User: The target is a fimbrial protein from an unclassified Pantoea, possibly just one domain of it: MFGYGISVKTVLALVVTFQFISLPIQAQTAETDITISGQLFYPQPCIFNVDPIHVDFGDNLLHNDIHGSRYEQPIDAQLDCSAAPVDSLKLRFTGIGASFDQDVLDTNHTDLGIELRAQGTKLPLNSWLPFVGVPPAMSAVPVKRVDSELKPGAFNAVATLEIDYQ

The starting design is a 69-residue minibinder: NAEEMAEEMLKNGVAPAFLNIESDDDDDDEDEDEEEREKRKRFAEYQAEHKEMRELYLRLLAELEEEEQ

Modelled complex:
């Protein structure tokens, strides 16, 4: 048994008295960091004259009448690519894919997705489509999982349309 | 995160546009199970993050355009 008169009270008193040493706060020479920074930016290839782009399917969607091109809506991006330094460009839609088809944009509604199209043809989500000069016409169409029965209700989704140089 | 994505788009010359896709609601879904409720909650969190990225991108773009003038 090693109880040679050192108690917790004795150790605590030493710690408390040591903390009573107040040193004057001396002004320290602060290192003044002068940061010179800059960023190199590529010019934007196109300007979107809308922000954000709204696609509204309205309130007349019959949930069990979704097939093919039914309810297709234009994506009016109002793109102006005339100031691009080159005319070889590419576009894609980015977002979260539906569980039933990763190439289709997910919605907050189970079994409902949004197929995004360029020139009337399915453009897989997160996939680049090259174009030259004039951007292709784009559209969105609701799609449902095969053999599903959609419940009524509002839905929404979000995506990003990206334009970049080839 | 949203800030890093917005900065990367500007640095690389990617021109993003932010799409909001929606329908109007004539009928609410009265019979919603737990899985559907959780999906809508997670999706709302994702949509808030997407909106934040848009706002950051627009702010950074405005700052860049001001510096070029």

Where does it sit?

Advisor: Binder residues 15 to 23 form a strand that pairs with target I53 to F57 on one side and F155 to I163 on the other. The binder's first helix lies against target F41, and its second crosses the target's D106 to N108 loop and V158. All structures and effects on binding here are computed estimates, untested by experiment.

User: The first step changes the binder by A15L+E22G. In its strand, A15 touches target Q44, P45 and I163, while E22 makes backbone bonds to V55 and F57. Is the variant a stronger or weaker candidate?

Advisor: Neither; it is predicted to be equivalent, so the starting design stays. L15 reaches along target P45 to F48 without a net benefit. G22 keeps both backbone bonds, which need no side chain.

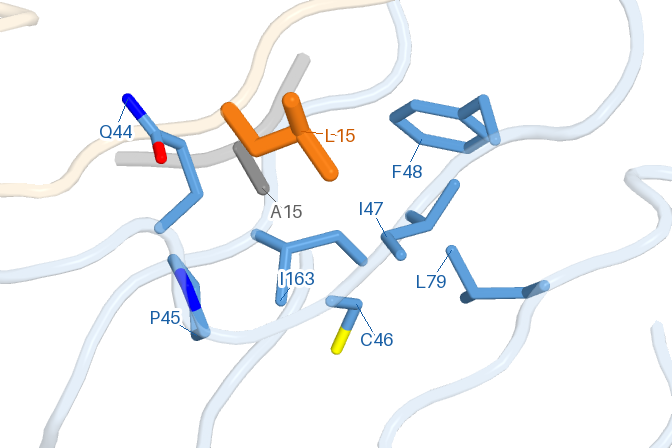
A15L beside target Q44 to F48 and I163, with the old side chain gray, the new one orange and target residues blue. In every panel, a dashed line is a polar contact in that particular model; the description keeps to bonds found in a majority of the models.

User: Could you say whether S23E+H50Q is favourable? S23 holds target F155 at the strand's end, and H50, in the second helix, contacts V158, A159 and T160.

Advisor: It is neutral in the predictions and is not kept. E23 adds a hydrogen bond to target H63 but loses serine's side-chain bond to F155, and Q50 retains only the T160 bond. Gains and losses may cancel.

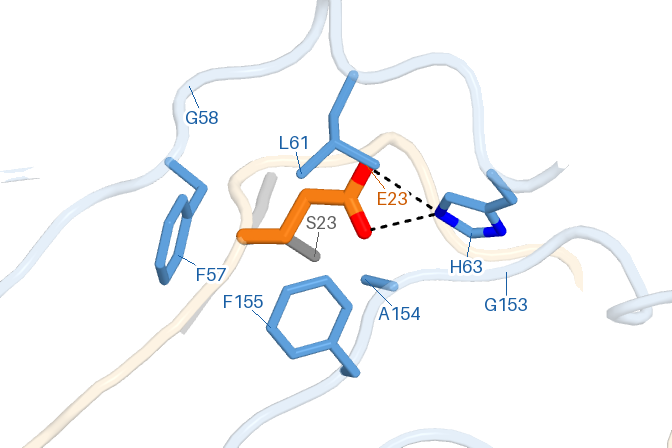
S23E with target H63 and F155.

User: Characterise A17K+D29N. The strand's A17 rests on target F48 and I53 and pairs with L161; loop residue D29 has no lasting contact.

Advisor: Predicted binding is essentially unaltered, so nothing is carried forward. K17 keeps the packing and bonds to the target backbone at N49 and D51, while N29 only grazes K151 and P152. Binder R54 loses its salt bridge to D51, perhaps offsetting the gain.

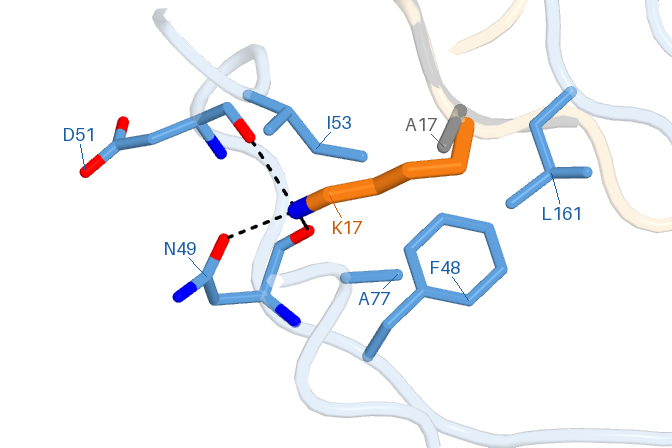
A17K among target F48, N49, D51, I53 and L161.

User: Is A15V+E36Q deleterious? A15 sits by target Q44 and P45, and E36, in the second helix, forms a salt bridge with K151.

Advisor: No, it is predicted to be advantageous and becomes the best design so far. V15, a branched residue well suited to strands, packs against target Q44, P45 and F48. Q36 hydrogen-bonds to N108 and T110, while binder D33 takes over the K151 bridge. Either change could be responsible.

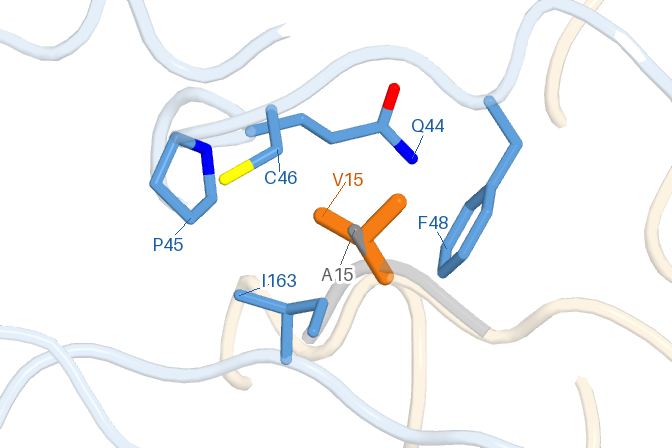
A15V near target Q44, P45 and F48.

User: Does L19K+D24L give a stronger or weaker candidate? Mid-strand L19 nestles among target I53, I75, F93 and A159. Loop residue D24 bonds to G58, near the acidic D56 and D59.

Advisor: Far weaker by prediction, and it is discarded. The variant has no reliable modelled placement, so its contacts are unknown. Burying lysine's charge in a hydrophobic pocket is the likely problem, though D24L may contribute.

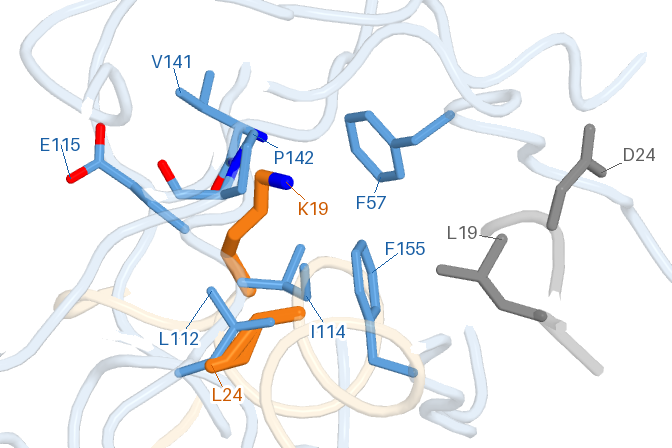
L19K+D24L laid onto the earlier design's pose, with target F57, L112, I114 and F155.

User: Is L10F+D24K favourable? L10, in the first helix, leans on target F41, and D24 still lies near D56 and D59.

Advisor: It comes out neutral in the modelling and is not adopted. F10 has no stable contact, while K24 keeps the G58 backbone bond without forming a salt bridge. Relief of charge repulsion might balance the lost packing, or neither may matter much.

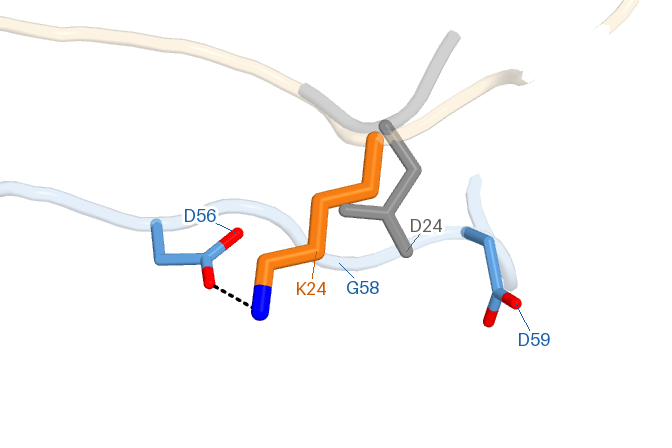
D24K beside target D56, G58 and D59.

User: Describe the effect of F43Y+Y57N, both in the second helix. F43 covers target D106 to N108 and A157, and Y57 hydrogen-bonds to Q44.

Advisor: Unfavourable: predicted binding suffers, and the pair is dropped. Y43 keeps its packing and adds bonds to the target backbone at D106 and V158, but N57 loses hold of Q44. Losing the large ring at 57, or enclosing a hydroxyl at 43, could be the cost.

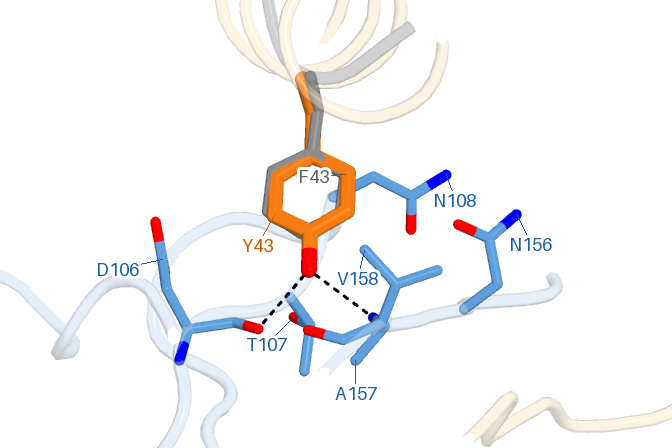
F43Y with target D106 to N108, A157 and V158.

User: Is Q36F+K39Q harmful? Q36 bonds to target N108 and T110. Its helix neighbour K39 forms a salt bridge with D106 and bonds to T107's backbone.

Advisor: Yes, it is predicted to be deleterious and is rejected. Both new residues merely rest against target N108. This polar loop probably prefers hydrogen-bonding and charged partners, although the two losses cannot be separated.

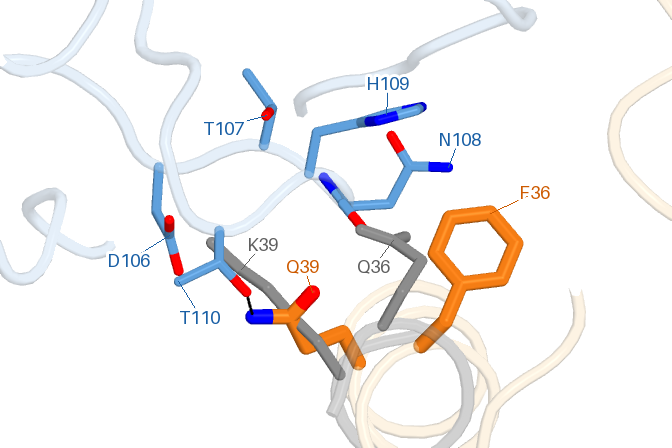
Q36F+K39Q along target D106 to T110.

User: Would V14P+Y46F be stronger or weaker? V14, in the loop before the strand, touches target E162 and D164. Y46, in the second helix, lies on I96 and V158.

Advisor: Weaker, the predictions suggest, so it is set aside. P14 adds target W128 and F46 keeps the same partners, while binder Y57 loses its Q44 bond. The contacts explain little; proline may constrain the entry into the strand.

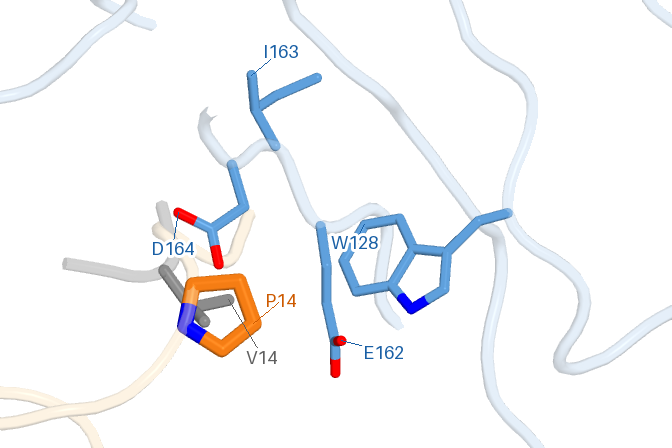
V14P near target W128, E162 and D164.

User: Can you say whether R40E+R54L helps? In the second helix, R40 only brushes target N108, and R54 forms a salt bridge with D51.

Advisor: It is predicted neither to help nor to harm, and the best design so far stands. E40 settles against target N108, while L54 hardly reaches D51. That salt bridge appears dispensable here.

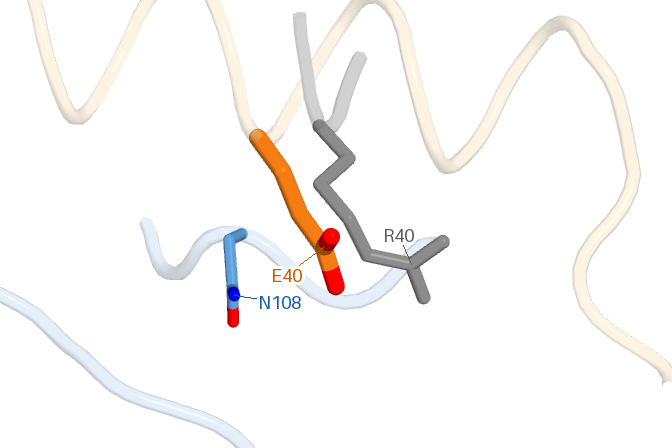
R40E next to target N108.

User: Characterise V15M+N20D. V15 packs against target Q44, P45 and F48. The strand's N20 pairs with I53 and V55 and touches H54.

Advisor: Neutral: expected binding is about the same, and neither change is kept. M15 spreads onto target C46, I47 and I163, while D20 preserves the backbone pairing. As with leucine, extra reach at 15 brings no evident gain.

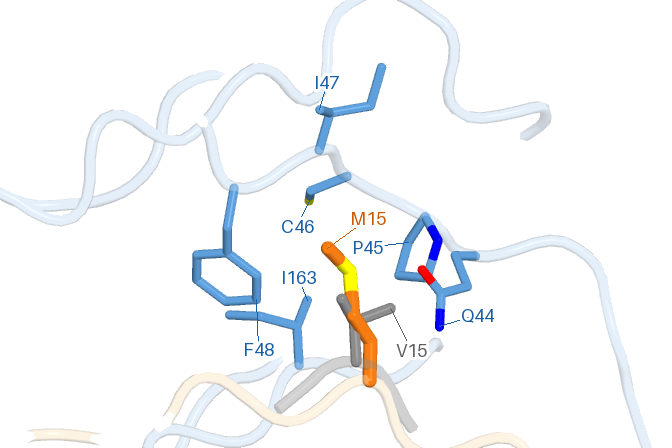
V15M with target Q44 to F48 and I163.

User: Is Q36T+R54N deleterious? Q36 has its hydrogen bonds to target N108 and T110, and R54 its bridge to D51.

Advisor: No, it is neutral as modelled, and is not retained. Both shorter residues make only faint contact, while binder R42 gains a salt bridge to target D106. Q36's bonds seem replaceable, which points tentatively to K39Q, or the bulk of F36, as the earlier problem.

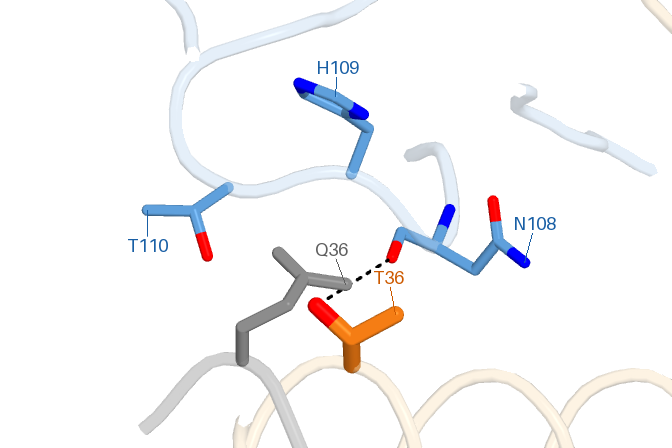
Q36T beside target N108, H109 and T110.

User: Is M9E+D33L a stronger or weaker candidate? M9, in the first helix, skims target T160 and E162. Loop residue D33 forms the salt bridge with K151.

Advisor: It is predicted to be much weaker and is abandoned. No dependable pose emerges, so the cause is uncertain. E9 would put an acid near target E162 and might disturb the binder's own packing, while L33 cannot pair with the charge on K151.

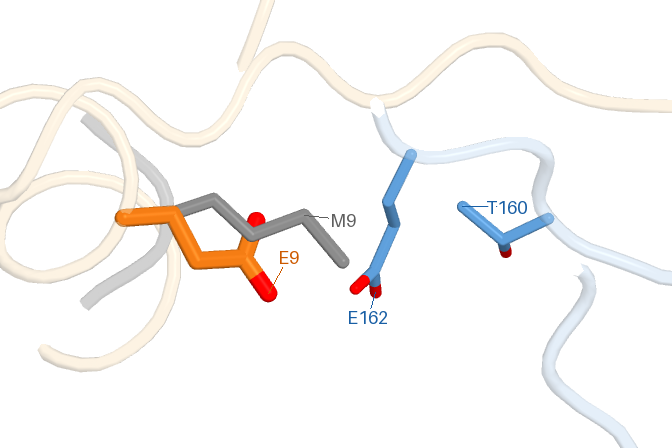
M9E near target T160 and E162.

User: Is V14R+Q47E favourable? V14 rests against target E162 and D164, and Q47, in the second helix, against V158.

Advisor: Yes, it is predicted to be favourable and becomes the best design so far. R14 forms salt bridges with both target acids and packs on W128, despite the nearby positive R92. E47 simply keeps the V158 contact, so charge pairing at 14 is the likelier explanation.

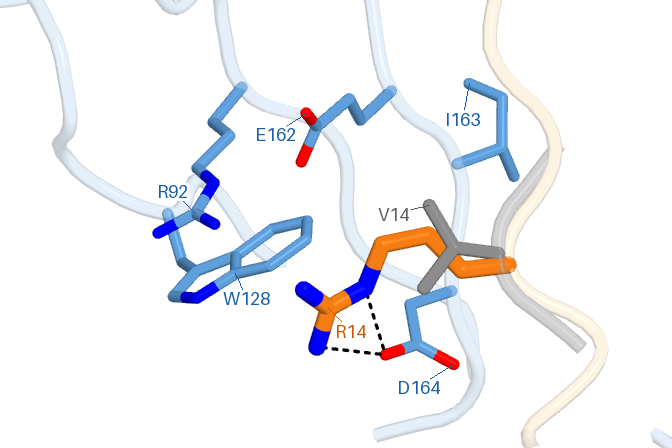
V14R among target R92, W128, E162 and D164.

User: Describe the effect of P16Y+R54H. P16, in the strand, lightly touches target F48 and T160 to E162. R54 bridges to D51.

Advisor: Strongly unfavourable: predicted binding falls a long way, and the pair is dropped. Y16 packs against target T160 and E162, and H54 hydrogen-bonds to D51, so these contacts do not explain it. Since variants with leucine or asparagine at 54 hold up, suspicion falls on P16Y, which may alter the strand's shape.

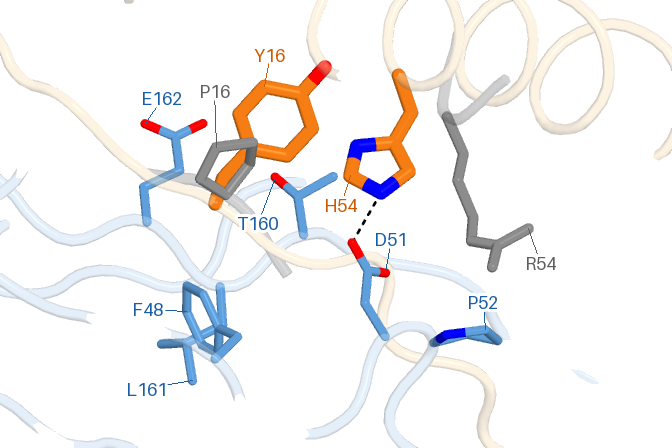
P16Y+R54H with target F48, D51, T160 and E162.

User: Is R14A+D26E harmful? R14 engages target W128, E162 and D164, while loop residue D26 sits near the like-charged D59.

Advisor: Yes, it is deleterious in the predictions, so R14 and D26 stay. A14 touches only target D164, and E26 has no persistent partner. Losing both salt bridges is the probable cause, consistent with arginine suiting this acidic patch.

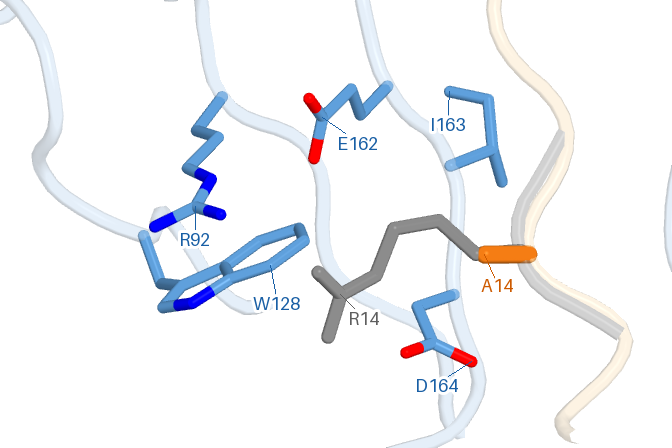
R14A with target W128, E162 and D164.

User: Would E7M+M53F be stronger or weaker? Neither E7, in the first helix, nor M53, in the second, has a steady contact with the target.

Advisor: Stronger, by prediction, making it the best design so far. M7 packs against target F41, plausibly giving that ring more hydrophobic cover. F53 still makes no steady contact, but could help within the binder, so the credit remains unassigned.

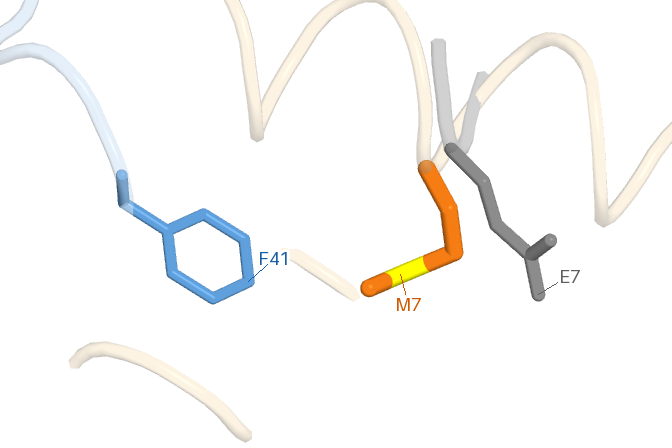
E7M beside target F41.

User: Could you say whether N20I+E22N is favourable? N20 pairs with target I53 and V55 and touches H54. E22 pairs with V55 and F57, close to the acidic D56.

Advisor: No, it is predicted to be unfavourable and is not kept. The backbone pairing survives and I20 adds target P52, but binder S23's side-chain bond moves from F155 to G58. A shift at the strand's end might matter, though the contacts give no clear answer.

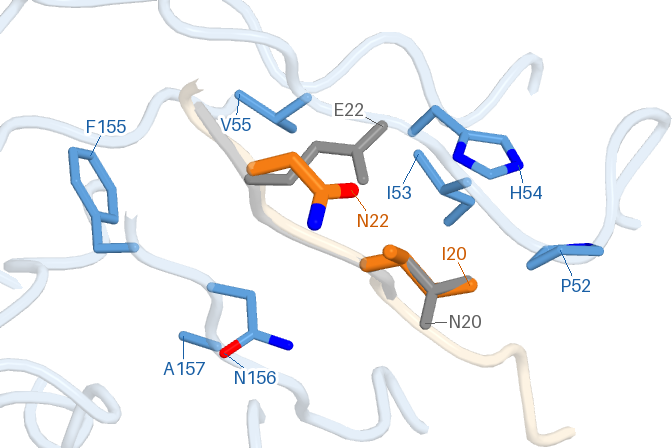
N20I+E22N with target P52 to V55 and F155 to A157.

User: Which design is best overall?

Advisor: The one carrying A15V+E36Q, V14R+Q47E and E7M+M53F. It is predicted to bind far better than the start, with a confidently modelled interface: NAEEMAMEMLKNGRVPAFLNIESDDDDDDEDEDEEQREKRKRFAEYEAEHKEFRELYLRLLAELEEEEQ

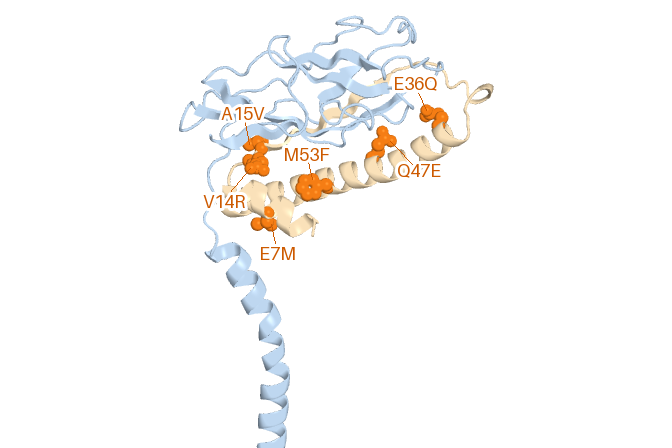
The final complex, with the target pale blue, the binder pale orange and side chains that differ from the start as orange spheres.

User: What does this target want from a binder?

Advisor: The predictions favor a strand at binder positions 15 to 23, paired on both sides, with hydrophobic L19 and I21 facing the target's nonpolar groove. Valine suffices at 15. They favor arginine at 14 against target E162 and D164, and hydrophobic cover for target F41, as M7 and L10 supply. On the second helix, they support keeping K39 by target D106 and the aromatic F43, Y46 and Y57, while 36 and 54 accept some smaller residues.

They argue against charge at 19, an acid at 9 combined with loss of D33, tyrosine in place of P16, proline or alanine at 14, and N20I+E22N. Because every step pairs two changes, each preference for a single position remains an inference.